The target is an SMI1/KNR4 family protein from Gammaproteobacteria.

Target sequence: MEFELSEITQADIDFLHNMSLEEVISWPIDFETNRQTFSETSDVLDMWLGGKKWRETEHHFIQFGQDGCGSLFCLWYYPELKGEPPVVFLGSEGERALVSNSAHDFVMQITSGKVFYDGSWLDPHDEDKDELNWDLLSKKAKSYLGSLCDNPSELTKSAQAKHPDISSWIESNVE

Starting nanobody sequence: EVQLVESGGGVVQPGGSLRLSCVASRITVSDTTMAWYRQTPGNQRDWLATIFKNGKINYADSVKGRFTVSRDNAKNTVYLQMNSLRPEDTALYYCRDWKNQYWGQGTLVTVSS

The predicted pose of the binder on its target:
């Protein structure tokens, strides 16, 4: 069965895809789209979570992106969810984190000029700052969002306060 | 362009062993998640095992305890050691580069009496 994304989530993912194609959110932001259907994401999660045990839950995921190491950014559809699905990070070294309340918050975060690393939003290293085309990034973000995000970490904290803990869920129900 | 070349397939009796290799070019196997899959005719590819960038390994329940993944960074190669082979392990075996979404062409394993 294939999920259909909401119109706003689809628009946000389409925006990220265009930014990815234009290499505006490549290094040092280090994000690219990797759009998977519901069914394709299920196969990815078998691989990522070490089997099919997670499929016995009523939780669903749709991958829309990855970092430069191939870590996953997914929408998380859990049974009690009201509204838009949160964004979770499933890292290539076993990291698991809520990132955003929605794809829209994620767009604000990924276009803020900060880098998502190990569960946190950090400034790029000084030696990498010149590779960030901030003028182009901020112009495109402002055009799409109407404003710029000053503090992506607060959006992550908001998501963590609102949604179940993905790491705890995996430990209790999948591992 | 990335190339993944599987080899080591062949015909083996039940209970036998084979070692498959996946040699990569134009990528470094330690910079991406690498995975092994198999496919029987008319079916989707089944995930078997994954080796993550940091060396962590996950196995599907159907092969856990019988199959072992390893990686040799100097040879840019991922291996699948298959022991205690059963007729139901007969399939075309593929490796996959998750980061770049590339697949190999596959190597055939036939387990028959």

Every structure and binding outcome described here is computed rather than measured.

## Mutant 1: W98->V

What happens when W98, in the binder's CDR3 loop, shrinks to valine?

Prediction: W98->V is predicted to diminish binding, so the starting design remains the baseline. The tryptophan lies against target V44, M47, W48, Q63, G70 and L72 and hydrogen-bonds to the G70 backbone. The mutant cannot be placed reliably, but valine is probably too short to span this largely nonpolar patch.

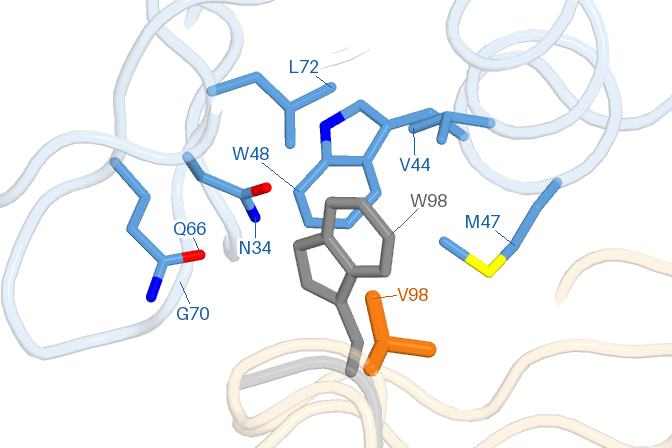
W98->V overlaid on the baseline pose near target M47, W48 and G70, with the old side chain gray, the new one orange and target residues blue. Dashes in these pictures mark polar contacts in a single prediction; the description keeps to bonds found in a majority of the models.

## Mutant 2: F52->W

How does a larger ring, tryptophan, fare in place of F52 in the binder's CDR2?

Prediction: F52->W is expected to diminish binding and is not kept. Phenylalanine rests against target W48 and S92. No dependable model shows where tryptophan would go, so crowding by its double ring is only a possible explanation.

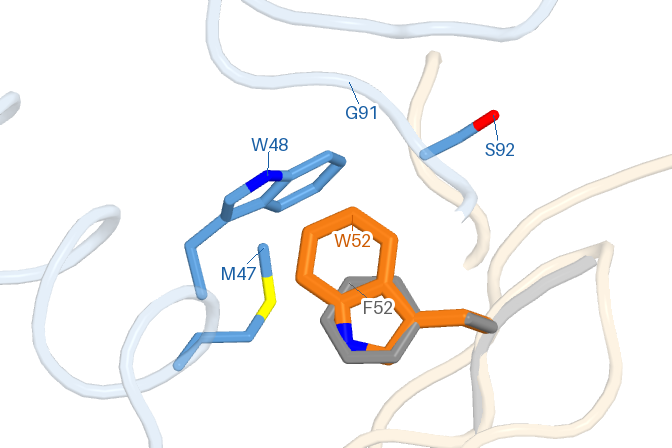
F52->W superimposed on the baseline pose, beside target M47, W48, G91 and S92.

## Mutant 3: F52->Y

What if binder F52 gains just a hydroxyl group, becoming tyrosine?

Prediction: Binding is predicted to diminish with F52->Y, and the baseline stands. The mutant's arrangement on the target is uncertain. Its hydroxyl needs both room and a hydrogen-bond partner, which may disturb the ring's fit against target W48 and S92.

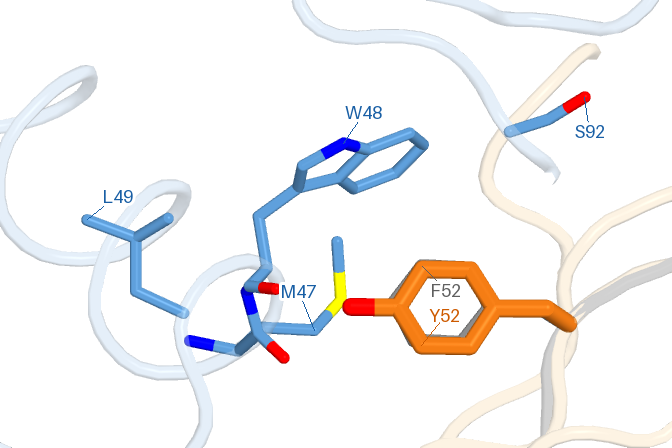
F52->Y laid over the baseline pose, with target M47, W48, L49 and S92.

## Mutant 4: F52->P

What does proline do in place of binder F52?

Prediction: F52->P is predicted to diminish binding sharply and is discarded. Proline has no aromatic face to offer target W48, and it restricts the backbone, possibly reshaping CDR2. Both reasons are inferences, since no trustworthy complex emerges.

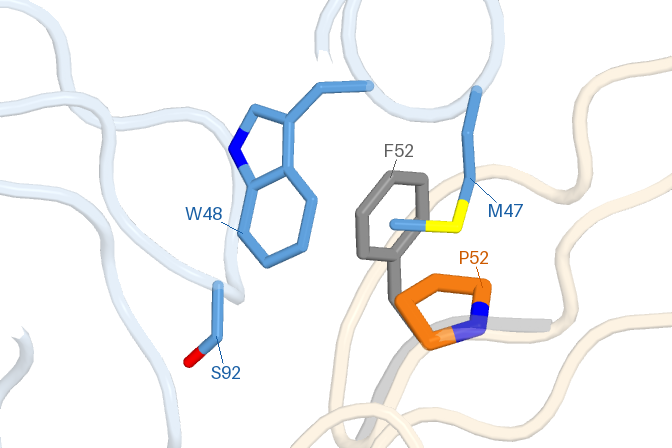
F52->P overlaid on the baseline pose near target M47, W48 and S92.

## Mutant 5: Y59->F

What follows when Y59, in the binder's CDR2, loses its hydroxyl to become phenylalanine?

Prediction: Y59->F is predicted to leave binding about the same, and the baseline keeps tyrosine. Either ring only grazes target G50, which suggests that the hydroxyl contributes little at this edge of the interface.

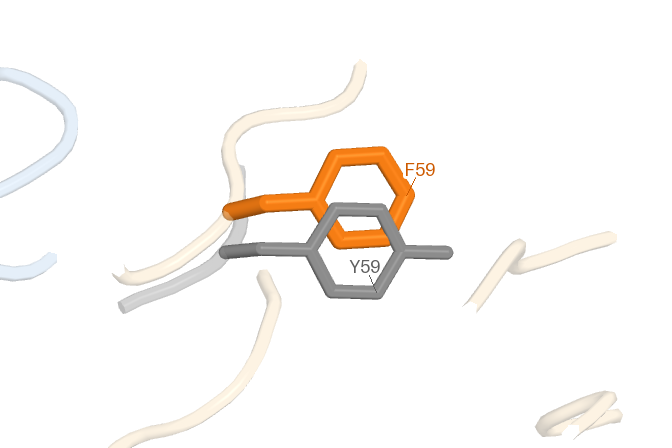
Y59->F, with no target residue near enough to be drawn.

## Mutant 6: F52->S

How does the design respond to a small, polar serine at binder F52?

Prediction: Computed binding diminishes greatly with F52->S, so phenylalanine stays. The new contacts cannot be read with confidence, but serine probably leaves much of the surface at target W48 and S92 uncovered. On this baseline, removing the aromatic ring costs more than enlarging it.

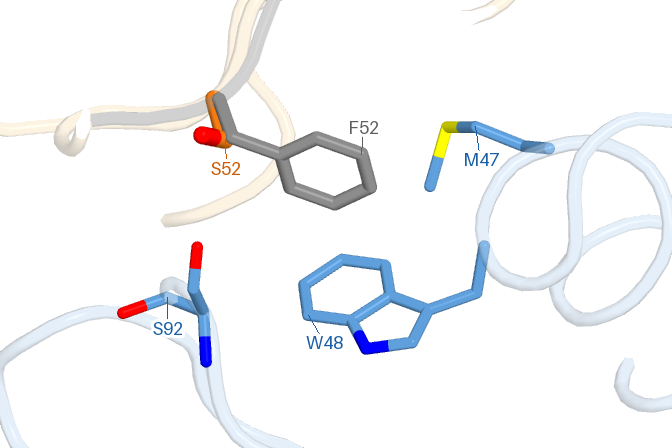
F52->S superimposed on the baseline pose, with target M47, W48 and S92.

## Mutant 7: Q101->A

What is the effect of trimming Q101, in the binder's CDR3, to alanine?

Prediction: Q101->A is predicted to diminish binding and is set aside. Glutamine only brushes target N34, Q36 and Q66, and the mutant has no reliable placement. The contacts do not explain this result.

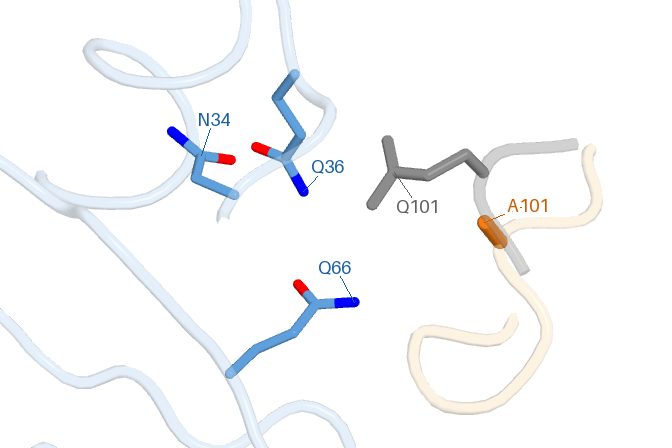
Q101->A beside target N34, Q36 and Q66.

## Mutant 8: W98->F

What if binder W98 becomes phenylalanine, a smaller aromatic residue?

Prediction: W98->F is expected to diminish binding, leaving the baseline as it is. The bound arrangement is uncertain, but a single ring would cover less of the patch running from target V44 to L72. Phenylalanine also lacks a side-chain donor for a hydrogen bond to target G70.

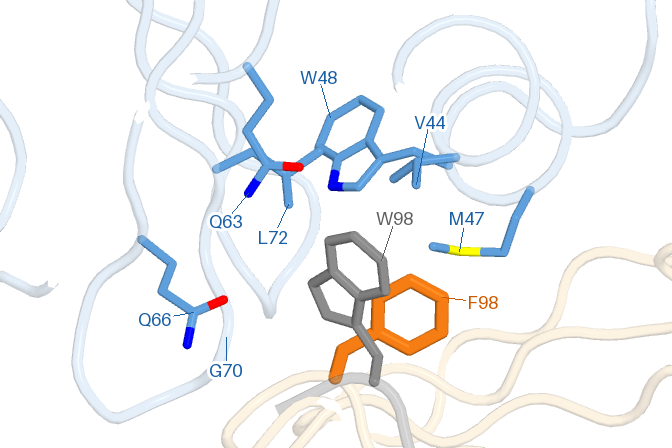
W98->F among target V44, M47, W48, G70 and L72.

## Mutant 9: N58->D

What happens when N58, in the binder's CDR2, becomes the similarly shaped but negatively charged aspartate?

Prediction: N58->D is predicted to diminish binding severely and is dropped. Asparagine hydrogen-bonds to the backbone of target M47 and W48 and sits against G50. Although the mutant yields no dependable complex, chemistry suggests a reason: an amide can donate hydrogen bonds to backbone carbonyls, whereas a carboxylate cannot and would repel their oxygens.

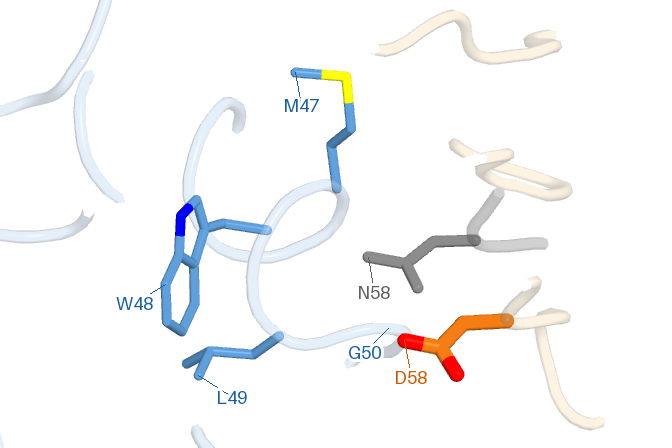
N58->D next to target M47, W48, L49 and G50.

## Mutant 10: W98->I

How does isoleucine, branched and hydrophobic, fare at binder W98?

Prediction: With W98->I, modelled binding diminishes, and tryptophan is retained. Isoleucine's contacts are uncertain. Like valine and phenylalanine, it matches the nonpolar character of target V44, M47 and L72, so what it lacks is probably tryptophan's breadth or its hydrogen bond to target G70.

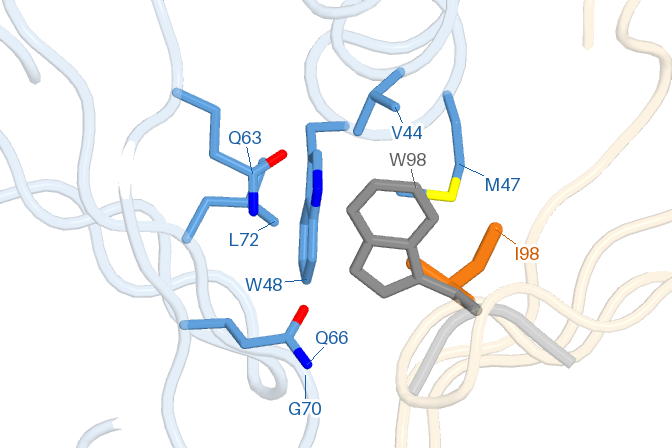
W98->I with target V44, M47, W48, G70 and L72.

## Mutant 11: W98->K

What does a long, positively charged lysine do in place of binder W98?

Prediction: W98->K is predicted to diminish binding greatly and is not adopted. No reliable placement is available. The loss exceeds those of the nonpolar replacements so far, plausibly because lysine both removes the ring and brings a charge toward target V44, M47 and L72, where shedding its surrounding water would be costly.

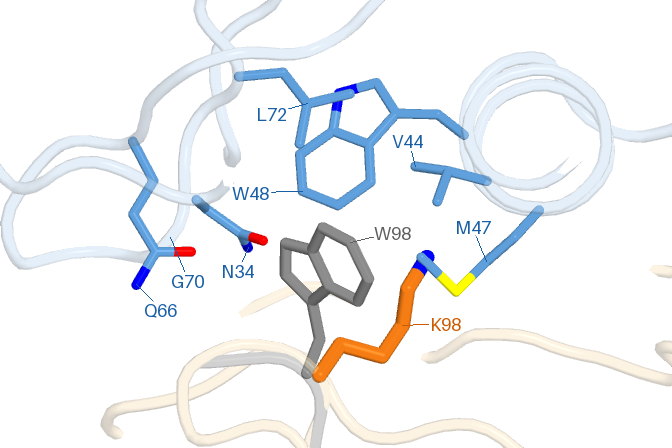
W98->K laid over the baseline pose near target V44, M47, W48 and L72.

## Mutant 12: T33->V

What if T33, in the binder's CDR1, trades its hydroxyl for a methyl group to become valine?

Prediction: T33->V is predicted to boost binding greatly, and this mutant becomes the baseline. Threonine touches target W48, while valine touches both W48 and S92. Binder K53 also gains contact with target S92 and E93, including a backbone-to-backbone hydrogen bond with S92. A nonpolar group of the same size probably suits the target's W48 ring better and may let CDR2 settle closer.

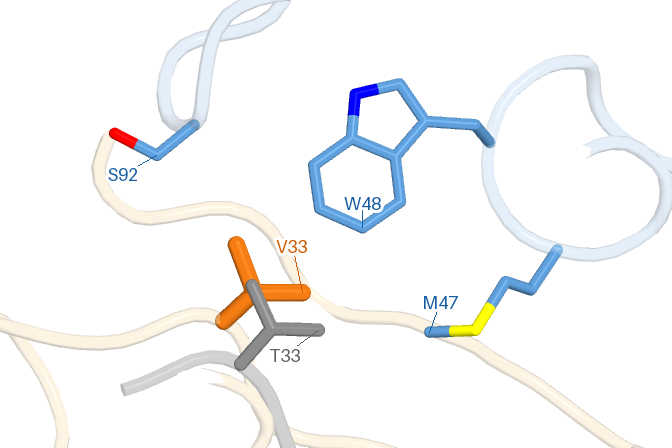
T33->V beside target M47, W48 and S92.

## Mutant 13: K53->R

With V33 in place, what comes of changing K53, in the binder's CDR2, to arginine?

Prediction: K53->R is expected to boost binding and joins T33->V in the baseline. Arginine preserves lysine's contacts with target S92 and E93, including the backbone hydrogen bond to S92 and the salt bridge to E93. It adds contact with target C69 and a further hydrogen bond to S92. Its broad guanidinium group likely helps by engaging neighbouring partners while keeping the positive charge.

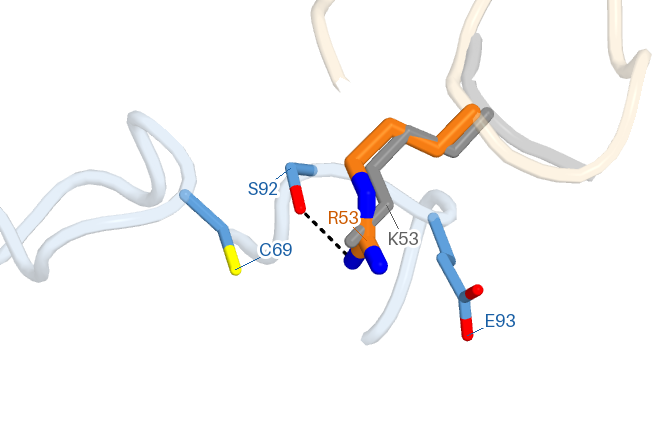
K53->R with target C69, S92 and E93.

## Mutant 14: R53->Y

How does an uncharged aromatic tyrosine compare with the binder's new R53?

Prediction: Binding is predicted to diminish steeply with R53->Y, so arginine stays. Tyrosine still lies against target C69, S92 and E93, and it hydrogen-bonds to the C69 backbone. However, the E93 salt bridge and the S92 hydrogen bonds disappear, suggesting that these polar interactions matter more than simply covering the same residues.

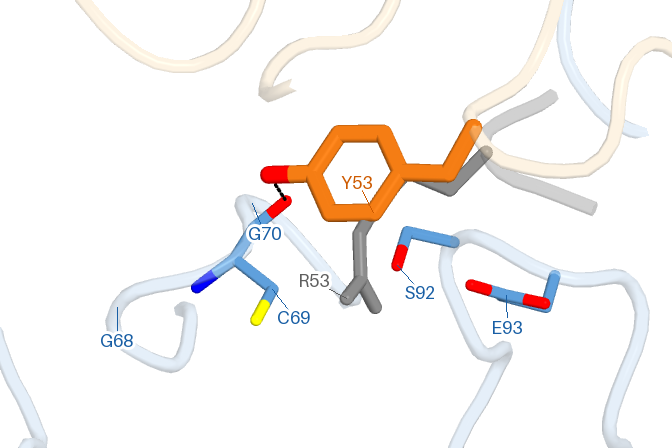
R53->Y near target G68, C69, G70, S92 and E93.

## Mutant 15: W98->F

What does phenylalanine do at binder W98 now that the baseline carries V33 and R53?

Prediction: Here W98->F is predicted to diminish binding greatly, and it is rejected. Phenylalanine keeps contact with target V44, M47 and W48 but loses G70 and L72, along with the hydrogen bond to the G70 backbone. A new contact between binder T50 and target M47 does not compensate. Tryptophan's value appears to lie in bridging the target's helix and the nearby strand.

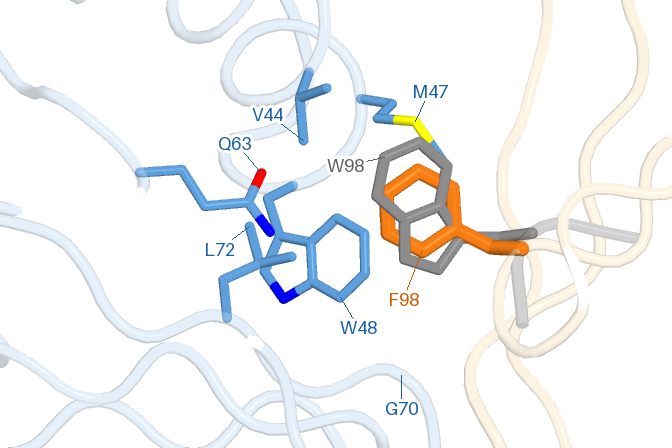
W98->F among target V44, M47, W48, Q63, G70 and L72.

## Mutant 16: K99->I

What happens when K99, in the binder's CDR3, becomes a nonpolar isoleucine?

Prediction: K99->I diminishes computed binding and is not carried forward. Lysine touches target C69 and hydrogen-bonds to the G68 backbone. Isoleucine touches target C69 and G70 but lacks that bond, and neighbouring binder W98 loses its own hydrogen bond to G70. The branched side chain may shift the loop enough to unsettle both.

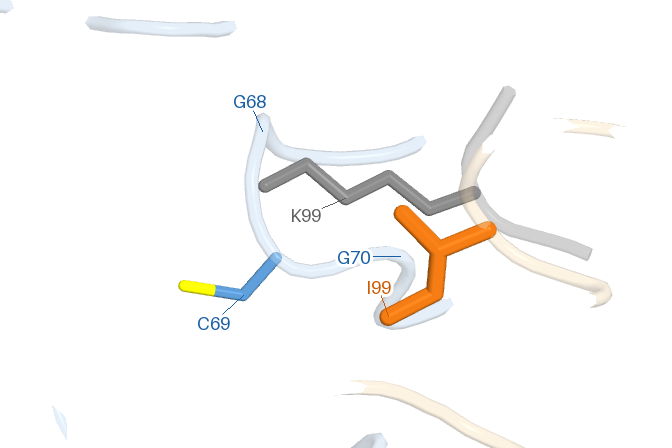
K99->I beside target G68, C69 and G70.

## Mutant 17: F52->Y

How does tyrosine at binder F52 behave alongside V33 and R53?

Prediction: F52->Y is predicted to diminish binding sharply, and the baseline is unchanged. Phenylalanine contacts target W48, S92 and E93. Tyrosine exchanges S92 for G94 and hydrogen-bonds to the W48 backbone, while binder A35 gains contact with target M47. Meanwhile, binder N58 loses its hydrogen bonds to the backbone of target M47 and W48. The hydroxyl may compete with N58, making its own bond at the expense of more valuable ones.

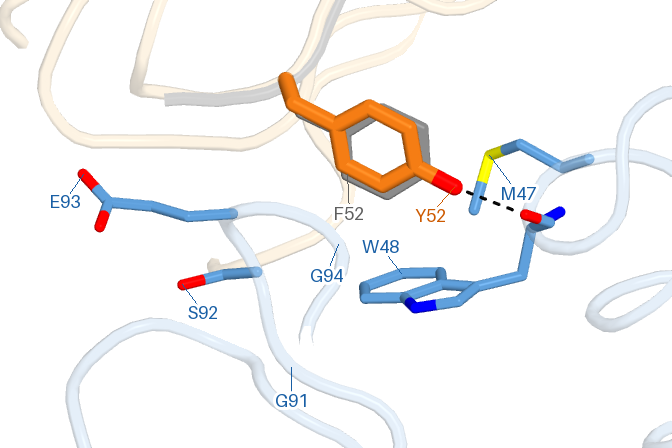
F52->Y with target M47, W48, S92, E93 and G94.

## What this target wants from a binder

The best design is T33->V/K53->R. Together these replacements are predicted to boost binding greatly over the start, with moderate confidence in the modelled interface.

Final sequence: EVQLVESGGGVVQPGGSLRLSCVASRITVSDTVMAWYRQTPGNQRDWLATIFRNGKINYADSVKGRFTVSRDNAKNTVYLQMNSLRPEDTALYYCRDWKNQYWGQGTLVTVSS

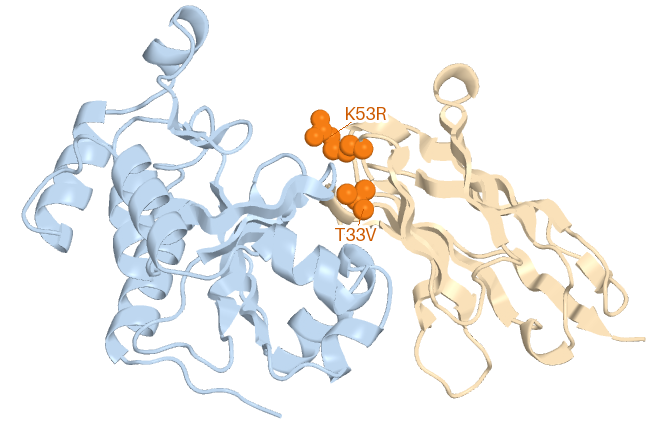
The whole final complex, with the target pale blue, the binder pale orange and the side chains of T33->V/K53->R as orange spheres.

The predictions favor nonpolar binder side chains around target M47 and W48: valine at 33, phenylalanine at 52 and tryptophan at 98, which also reaches target G70 and L72. Binder framework residue W47 covers target D46, M47, G50 and G51, though its importance is untested.

Around this core, they favor specific polar partners on the binder: asparagine at 58 for the target's M47 and W48 backbone, arginine at 53 for target S92 and E93, and lysine at 99 for the target's G68 backbone. Binder Q101 is worth keeping for reasons that remain unclear, while Y59 tolerates phenylalanine.

The predictions argue against smaller or charged residues at binder position 98, enlarging or removing the aromatic ring at 52, aspartate at 58, tyrosine at 53 and isoleucine at 99. They also disfavor new contacts that come at the cost of existing hydrogen bonds to the target's backbone.